# Fitting a nanobody to a tetracycline repressor domain

A largely helical protein surface poses a mixed chemical problem. Its hydrocarbon side chains favour burial, while its polar and charged groups need new partners if they lose contact with water. Here the surface belongs to the C-terminal all-alpha domain of a Streptomyces tetracycline repressor, and the binder is a nanobody. All structures and binding changes come from a computational model that evaluates predicted interfaces, and none is measured.

Target sequence: MLGPSALRGLELALTGLRGMGLRDPELIGVIVAVNSFVEGLARTQADAAEAVAQTGLSDEAFWDHQHPFLERAMLSGAYPMMAGMAEDTFSSEFDHFEFGLERLIAGFDALVRERETEREASRT

Starting nanobody: QVQLVESGGSLVQPGGSLRLSCAASGRTSGVLQIGWFRQAPGKEREFVAAIGLLLDITNYADSAKGRFTLSRDNTKNTVYLQMNSLKPDDTAVYYCAAAFSLIFFEEEEDYAYWGQGTQVTVSS

Predicted starting complex, target first:
């Protein structure tokens, strides 16, 4: 159940978004999309960090430890798409937060411009 | 993994000013809010203020309103807490913390990463 501080927090977020010119359900949609994305990715990173802590290995050492199983799987022919990917596809250097957030924001920015065009057209 | 390092805590006289810094490093692109909390001896940690990094909105506890101001640098990797008109009751360890949400939180359990803290002492 939401308490007073949670309601205040949502009110502040909506206040920050009010100038976008989106419809009310769309403002909620922005919050839902962004929060769901970052929470999901944070969970994935927490699970990976737990795996490292349990084994005592770095991310690279952890994946090297899994290498024999992955090599056999990739050579089996059962996973042709994965077998064809670059070796560094799963490296920790790619910033999935930045990638996903930039794509989400660009999509919302396009919607804001679409709504502005609609408002300008209705003034004629 | 996000690392937060506070700095700027010191001994000041009542009525004085301090500026605290919270430097964030690591994979910071999913961090949507930086909050400040404080813990006085023998007391529970309490919310002081928070700034939204995407919406650029600030939220202050009643005890901080009018005296404390949040800001950040253009890189958005460092958040500052400017504390003016300091009182003995402001004596505490000040912590910064990171959250992965557009919704503003005032509860410590909603923040995922925490700094080590910086001591602020206000005494004559």
């Amino acid at each position: 159940m939401l308490g007073p501080s949670a309601l205040r927090g949502l009110e502040l977020a909506l206040t920050g978004l009010r100038g976008m010119g989106l419809r009310d359900p769309e403002l909620i949609g922005v919050i839902v999309a962004v929060n769901s994305f970052v929470e999901g990715l944070a969970r994935t990173q927490a699970d990976a960090a737990e795996a490292v802590a349990q084994t005592g290995l770095s991310d690279e050492a952890f994946w090297d430890h899994q290498h024999p199983f992955l090599e056999r799987a990739m050579l089996s022919g059962a996973y042709p798409m994965m077998a064809g990917m670059a070796e560094d596809t799963f490296s920790s250097e790619f910033d999935h937060f930045e990638f996903g957030l930039e794509r989400l924001i660009a999509g919302f920015d396009a919607l804001v411009r679409e709504r502005e065009t609609e408002r300008e057209a209705s003034r004629t | 993994q996000v690392q937060l390092v506070e700095s700027g805590g010191s001994l000041v006289q009542p009525g004085g000013s301090l500026r605290l810094s919270c430097a964030a490093s690591g994979r910071t692109s999913g961090v949507l809010q930086i909050g400040w909390f404080r813990q006085a001896p023998g007391k529970e940690r309490e919310f002081v203020a928070a700034i939204g990094l995407l919406l650029d909105i600030t939220n202050y506890a009643d005890s901080a309103k009018g005296r404390f101001t949040l800001s950040r640098d253009n890189t958005k990797n460092t958040v500052y807490l400017q504390m003016n008109s300091l009182k003995p009751d402001d004596t505490a360890v000040y912590y910064c913390a990171a959250a992965f949400s557009l919704i503003f939180f005032e509860e410590e359990e909603d923040y995922a990463y925490w700094g080590q803290g910086t001591q602020v002492t206000v005494s004559s």

Numbering is sequential along each chain rather than following an antibody scheme. At the start, the binder's CDR1 loop reaches the target's Ser92, Asp95, Phe97 and Glu98, and CDR2 lies against the target helix around Leu12 and Gly16. CDR3 spans the target from Ser5 to Val38 and Phe97. Each round mutates the baseline, meaning the best nanobody so far.

## Round 1

Problem: Is Leu102 to Asn a gain-of-affinity mutation?

Solution: No, predicted affinity falls sharply. In CDR3, Leu102 rests against the target's Ile31 and Val34, and its backbone hydrogen-bonds to the target's Asn35. The variant cannot be placed reliably. Asparagine is similar in size but polar, so it probably suits this hydrophobic patch poorly.

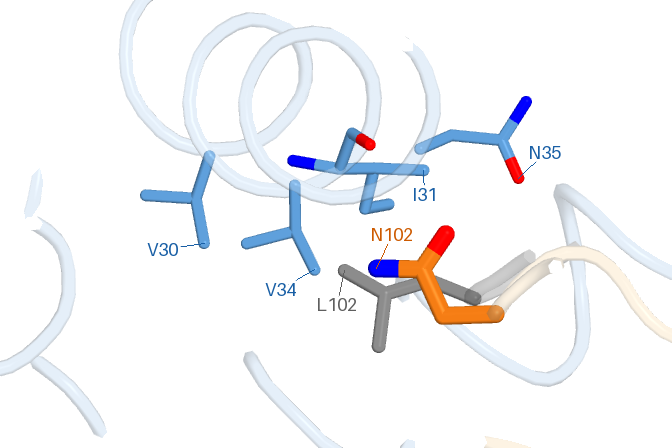
Leu102 to Asn near the target's Ile31, Val34 and Asn35, with the old side chain gray, the new one orange and target residues blue. Each close-up shows one of several predicted models, with close polar atoms joined by dashes; the text counts only contacts that most of the models share.

## Round 2

Problem: How do Phe100 to Tyr and Tyr111 to Trp affect the thermodynamic favourability of binding?

Solution: It is predicted to go up, and both CDR3 mutations enter the baseline. Tyr100 keeps phenylalanine's contacts with the target's Val38 and Phe97 and also reaches Ala42, perhaps because the hydroxyl lengthens the side chain. Position 111 has no lasting target contact before or after, though its contribution cannot be excluded.

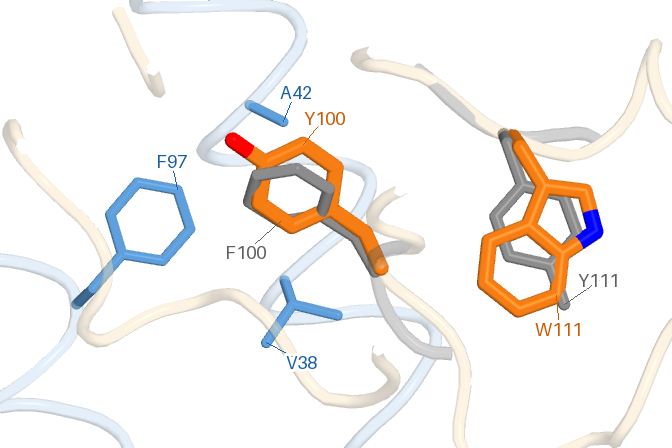
Phe100 to Tyr and Tyr111 to Trp, with the target's Val38, Ala42 and Phe97.

## Round 3

Problem: Do Ser29 to Met and Glu106 to Asn make the binder stick better?

Solution: No, predicted binding is much worse. Ser29 in CDR1 hydrogen-bonds to the target's Asp95 and touches Glu98, while Glu106 in CDR3 forms a salt bridge with the target's Arg8. The variant has no dependable placement. Methionine lacks the hydroxyl and asparagine lacks the charge, so either could be responsible.

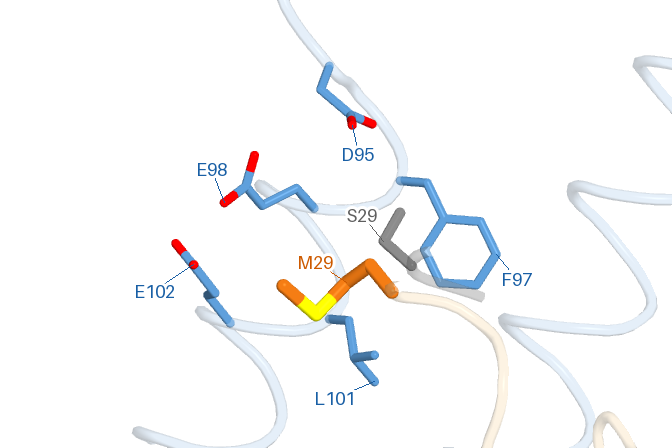
Ser29 to Met near the target's Asp95, Phe97 and Glu98.

## Round 4

Problem: Can you say whether Leu102 to Arg raises binding?

Solution: It doesn't; predicted binding drops steeply. Leucine's fit against the target's Ile31 and Val34 gives way to an uncertain binding arrangement. Charged arginine fares like neutral asparagine, suggesting that this patch needs a nonpolar partner.

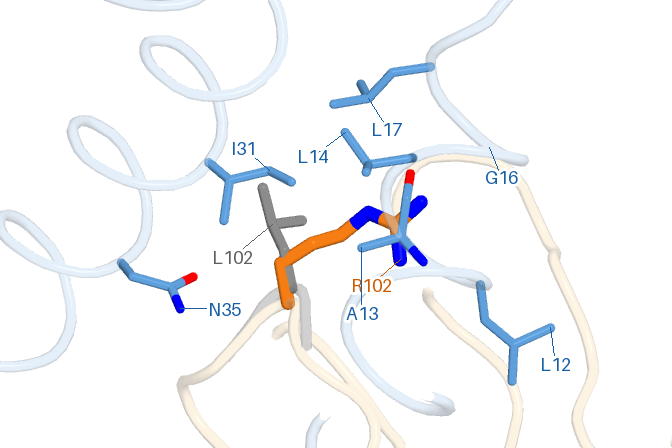
Leu102 to Arg, overlaid on the earlier design's pose, near the target's Ala13, Leu17, Ile31 and Asn35.

## Round 5

Problem: Do Ser29 to Gly and Leu32 to Met cost us anything in binding?

Solution: Yes, some predicted binding is lost. In CDR1, Gly29 gives up serine's hydrogen bond to the target's Asp95 and only grazes the surface. Met32 meets the target's Leu101 instead of Val38. The binder's Arg27 also loses a salt bridge to Asp95, and Tyr100 leaves Ala42. A new contact between the binder's Leu54 and the target's Ile105 apparently does not compensate.

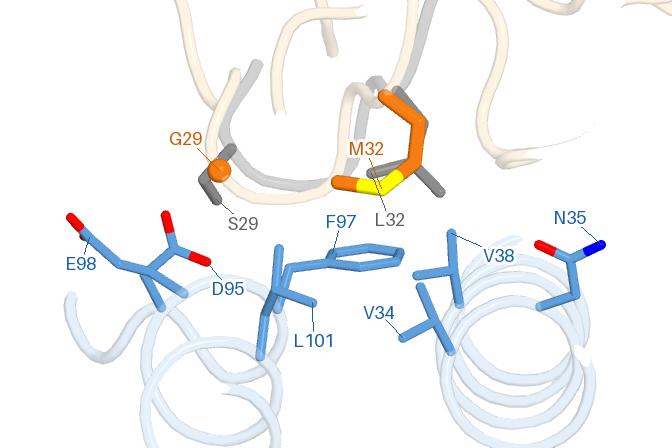
Ser29 to Gly and Leu32 to Met, with the target's Val38, Asp95 and Leu101.

## Round 6

Problem: Do Ser101 to Ala and Phe104 to Met together give a gain of affinity?

Solution: Yes, predicted affinity improves, and both join the baseline. The binder's Ala101 gives up serine's hydrogen bond to the target's Asn35 and only brushes Asn35 and Val38. Met104 keeps the backbone hydrogen bond to the target's Gly9 and the contacts with Gly9 and Leu12, but leaves Ala13. Meanwhile, the binder's Ile103 gains contact with Asn35, and Glu107 hydrogen-bonds to the target's Ser5. A smaller residue and a more flexible one may together help CDR3 settle.

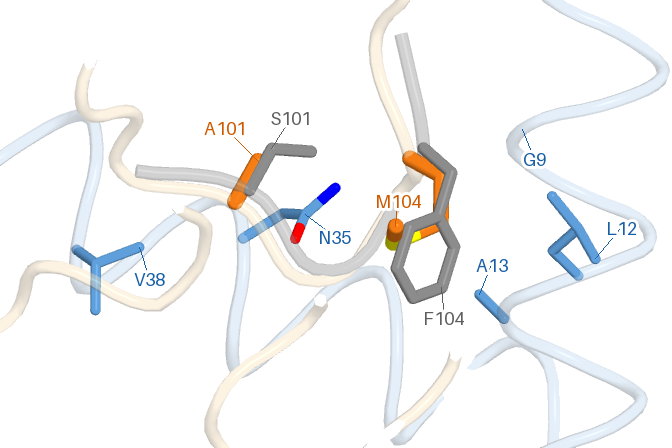
Phe104 to Met and Ser101 to Ala, with the target's Gly9, Leu12, Asn35 and Val38.

## Round 7

Problem: What happens to the favourability of binding with Gly30 to Ala and Ile103 to Phe?

Solution: It goes far down in the prediction. Gly30 in CDR1 skims the target's Val38, Phe97 and Leu101, while Ile103 in CDR3 nestles against Gly9, Ile31 and Asn35. The model finds no convincing arrangement for the variant. Both mutations add bulk, so crowding at either spot is plausible.

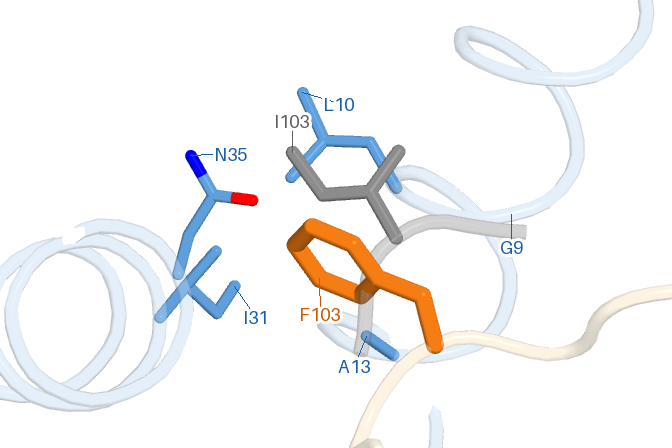
Ile103 to Phe near the target's Gly9, Ile31 and Asn35.

## Round 8

Problem: In your view, does Phe105 to Leu make the binder stick better?

Solution: Yes, it improves predicted binding, and Leu105 joins the baseline. Neither side chain at this CDR3 position touches the target consistently, so contacts do not explain the gain. An effect on loop shape is possible.

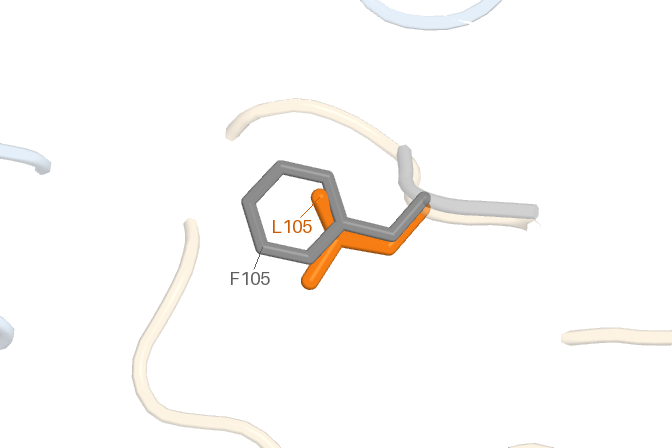
Phe105 to Leu, with no target residue close enough to be drawn.

## Round 9

Problem: Do Gly30 to Ser and Ile103 to Leu raise binding?

Solution: They don't; they lower predicted binding greatly, leaving no trustworthy pose. In the baseline, Ile103 touches the target's Gly9, Ile31 and Asn35, and its backbone hydrogen-bonds to Asn35. Leucine has the same volume but branches farther from the backbone, so shape may matter. Alternatively, Gly30 may have no room for a side chain beside the target's Val38 and Phe97.

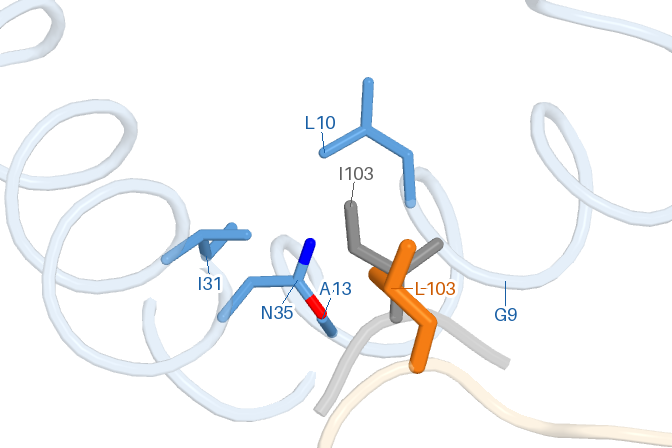
Ile103 to Leu near the target's Gly9, Ile31 and Asn35.

## Round 10

Problem: Does Leu32 to Phe cost us anything in binding?

Solution: Yes, the predicted loss is large. Leu32 leans on the target's Val38, whereas the phenylalanine variant cannot be positioned with confidence. Both residues are hydrophobic, so the ring's size or rigidity is the likelier difficulty.

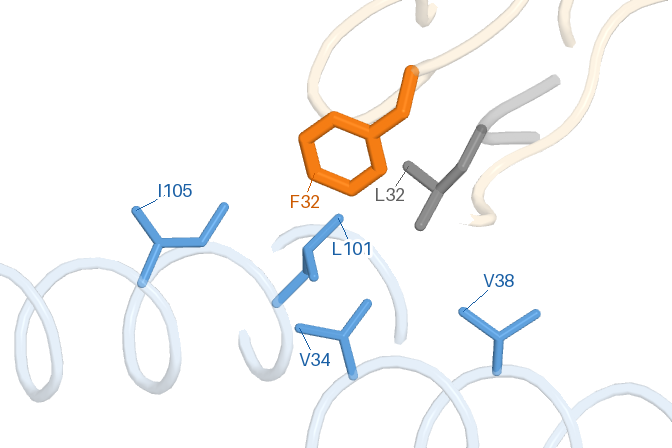
Leu32 to Phe near the target's Val34, Val38 and Leu101.

## Round 11

Problem: Are Tyr100 to His and Glu106 to Asn a gain-of-affinity pair?

Solution: No, they strongly reduce predicted affinity. His100 still touches the target's Val38, Ala42 and Phe97, though with a smaller, more polar ring. Asn106 hydrogen-bonds to the target's Ser5 but loses the Arg8 salt bridge. The binder's Met104 loses packing against Gly9, and Glu107 loses its bond to Ser5, although Leu55 gains the target's Ala13. Both ring chemistry and lost charge could contribute.

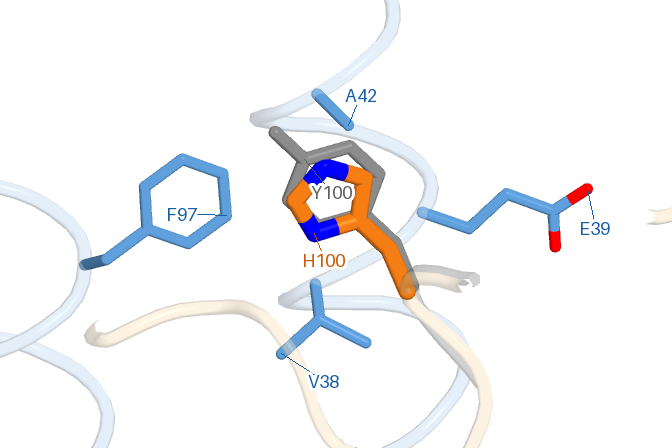
Tyr100 to His near the target's Val38, Ala42 and Phe97.

## Round 12

Problem: How is the favourability of binding affected by Tyr100 to Phe and Ile103 to Gln?

Solution: It is predicted to go down sharply. Phe100 keeps the target's Val38 but loses Ala42 and Phe97. Gln103 hydrogen-bonds to the target's Asn35 but gives up isoleucine's packing against Gly9, Ile31 and Asn35. New contacts from the binder's Ser29 to Glu98 and Leu32 to Val34 seem too little to offset the lost nonpolar burial.

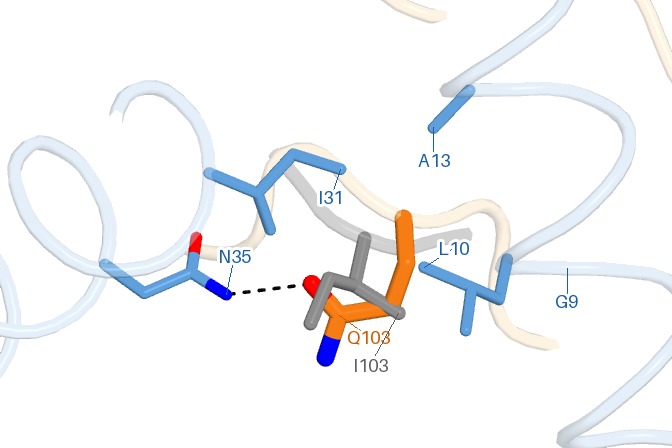
Ile103 to Gln near the target's Gly9, Ile31 and Asn35.

## Round 13

Problem: Would Leu32 to Tyr and Ala101 to Thr make the binder stick better?

Solution: No, predicted binding becomes far worse, and the pose is unresolved. The baseline's Leu32 touches the target's Val38, and its Ala101 sits lightly against Asn35 and Val38. Tyrosine may repeat phenylalanine's difficulty at position 32, while branched threonine could crowd the same helix.

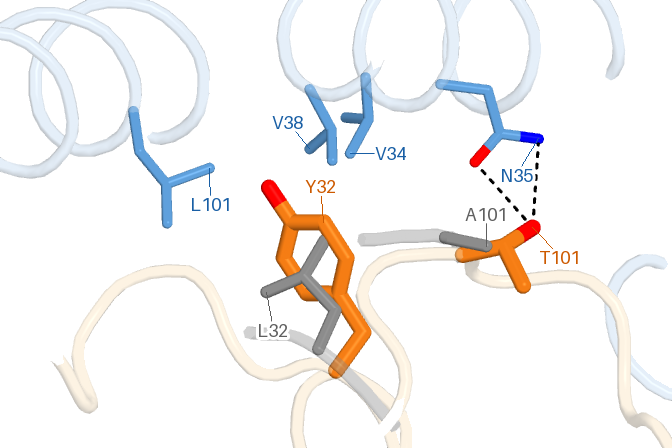
Leu32 to Tyr and Ala101 to Thr, with the target's Val34, Asn35 and Val38.

## Round 14

Problem: Can you say whether Gly30 to Ile and Thr58 to Arg raise binding?

Solution: They don't; predicted binding falls heavily. Gly30 makes only glancing contact around the target's Phe97, as does Thr58 in CDR2 with the target's Leu12. With larger side chains, no reliable complex emerges. Glycine's small size or backbone freedom may matter, but none of its replacements is tested alone.

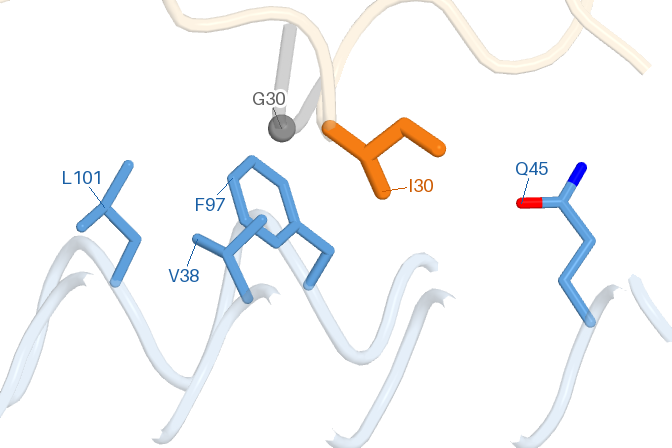
Gly30 to Ile near the target's Val38, Phe97 and Leu101.

## Round 15

Problem: Do Arg27 to Gln and Glu106 to Tyr cost us any binding?

Solution: Yes, much predicted binding is lost. In CDR1, Gln27 hydrogen-bonds to the target's Gln45 in place of arginine's bond to the Ser92 backbone. Tyr106 lies against the target's Ser5 and Arg8 but cannot form a salt bridge. The binder's Leu102 gains packing against Asn35, yet Met104 loses both its packing and its backbone bond with Gly9, suggesting a disturbed CDR3.

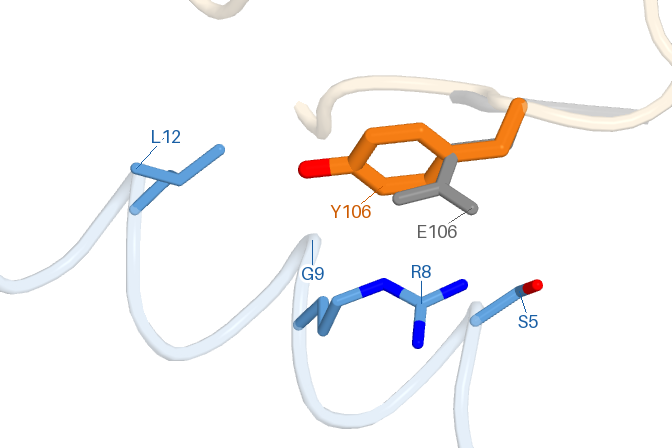
Glu106 to Tyr near the target's Ser5, Arg8 and Gly9.

## Round 16

Problem: Is Leu32 to Asn a gain-of-affinity mutation?

Solution: No, predicted affinity drops greatly. Leucine covers the target's Val38, while the asparagine variant finds no credible placement. Taken with the aromatic variants, this suggests that position 32 needs both nonpolar character and a suitable shape.

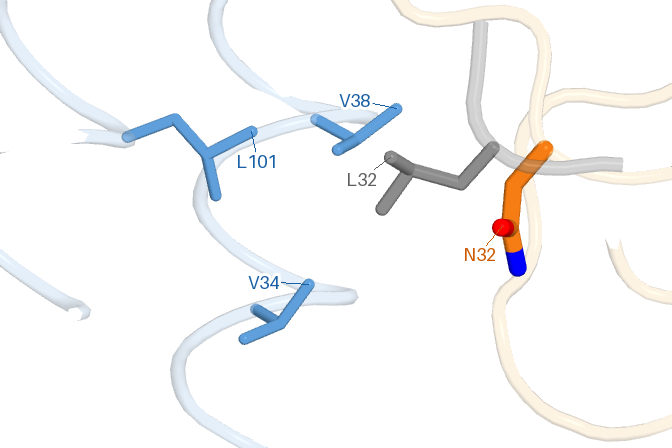
Leu32 to Asn near the target's Val34, Val38 and Leu101.

## Round 17

Problem: How do Tyr100 to Phe and Met104 to Phe affect the favourability of binding?

Solution: It goes down markedly in the prediction. Phe100 retains the target's Val38, Ala42 and Phe97. Phe104 keeps Leu12 but loses the packing and backbone bond with Gly9. The binder's Glu107 also releases Ser5, while Leu55 gains Ala13. Phe104 does bond to Gly9 in the starting design, so its fit probably depends on the surrounding loop.

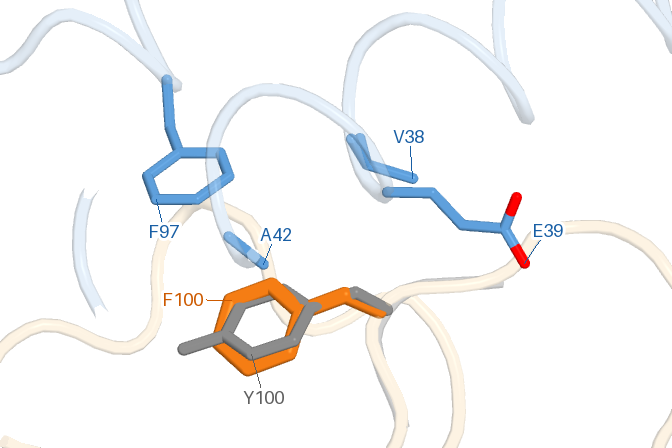
Tyr100 to Phe near the target's Val38, Ala42 and Phe97.

## The resulting design

The overall best is the round 8 design, carrying Tyr100, Ala101, Met104, Leu105 and Trp111. Its predicted binding is far better than the start's, and its modelled interface is moderately confident.

Final nanobody: QVQLVESGGSLVQPGGSLRLSCAASGRTSGVLQIGWFRQAPGKEREFVAAIGLLLDITNYADSAKGRFTLSRDNTKNTVYLQMNSLKPDDTAVYYCAAAYALIMLEEEEDWAYWGQGTQVTVSS

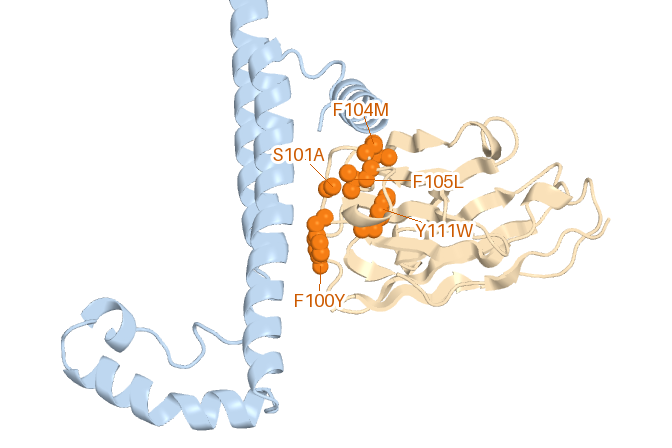
The final complex, with the target pale blue, the binder pale orange and side chains that differ from the start as orange spheres.

## What this target wants

The predictions favour a nonpolar centre. The clearest evidence supports the binder's Leu102 against the target's Ile31 and Val34, and Leu32 against Val38. Paired mutations also favour Tyr100 across the target's Val38, Ala42 and Phe97, Ile103 between Gly9 and Ile31, and flexible Met104 over Gly9 and Leu12. Small residues appear to suit binder positions 30 and 101, and leucine is preferred to phenylalanine at 105 despite no steady contact. The binder's Leu55, Ile57 and Asn59 cover the helix around Leu12 and Gly16 but remain untested.

The favoured designs also keep polar anchors. The CDR3 backbone bonds to the target's Gly9 and Asn35, while the binder's Glu106 pairs with Arg8, Glu107 with Ser5, Ser29 with Asp95, and Arg27 with the Ser92 backbone.

The predictions argue against polar residues at binder positions 32 and 102 and aromatic rings at 32. Less certainly, because those mutations come in pairs, they discourage replacing Gly30 or Ile103, removing the hydroxyl at 29, or neutralising the charge at 106.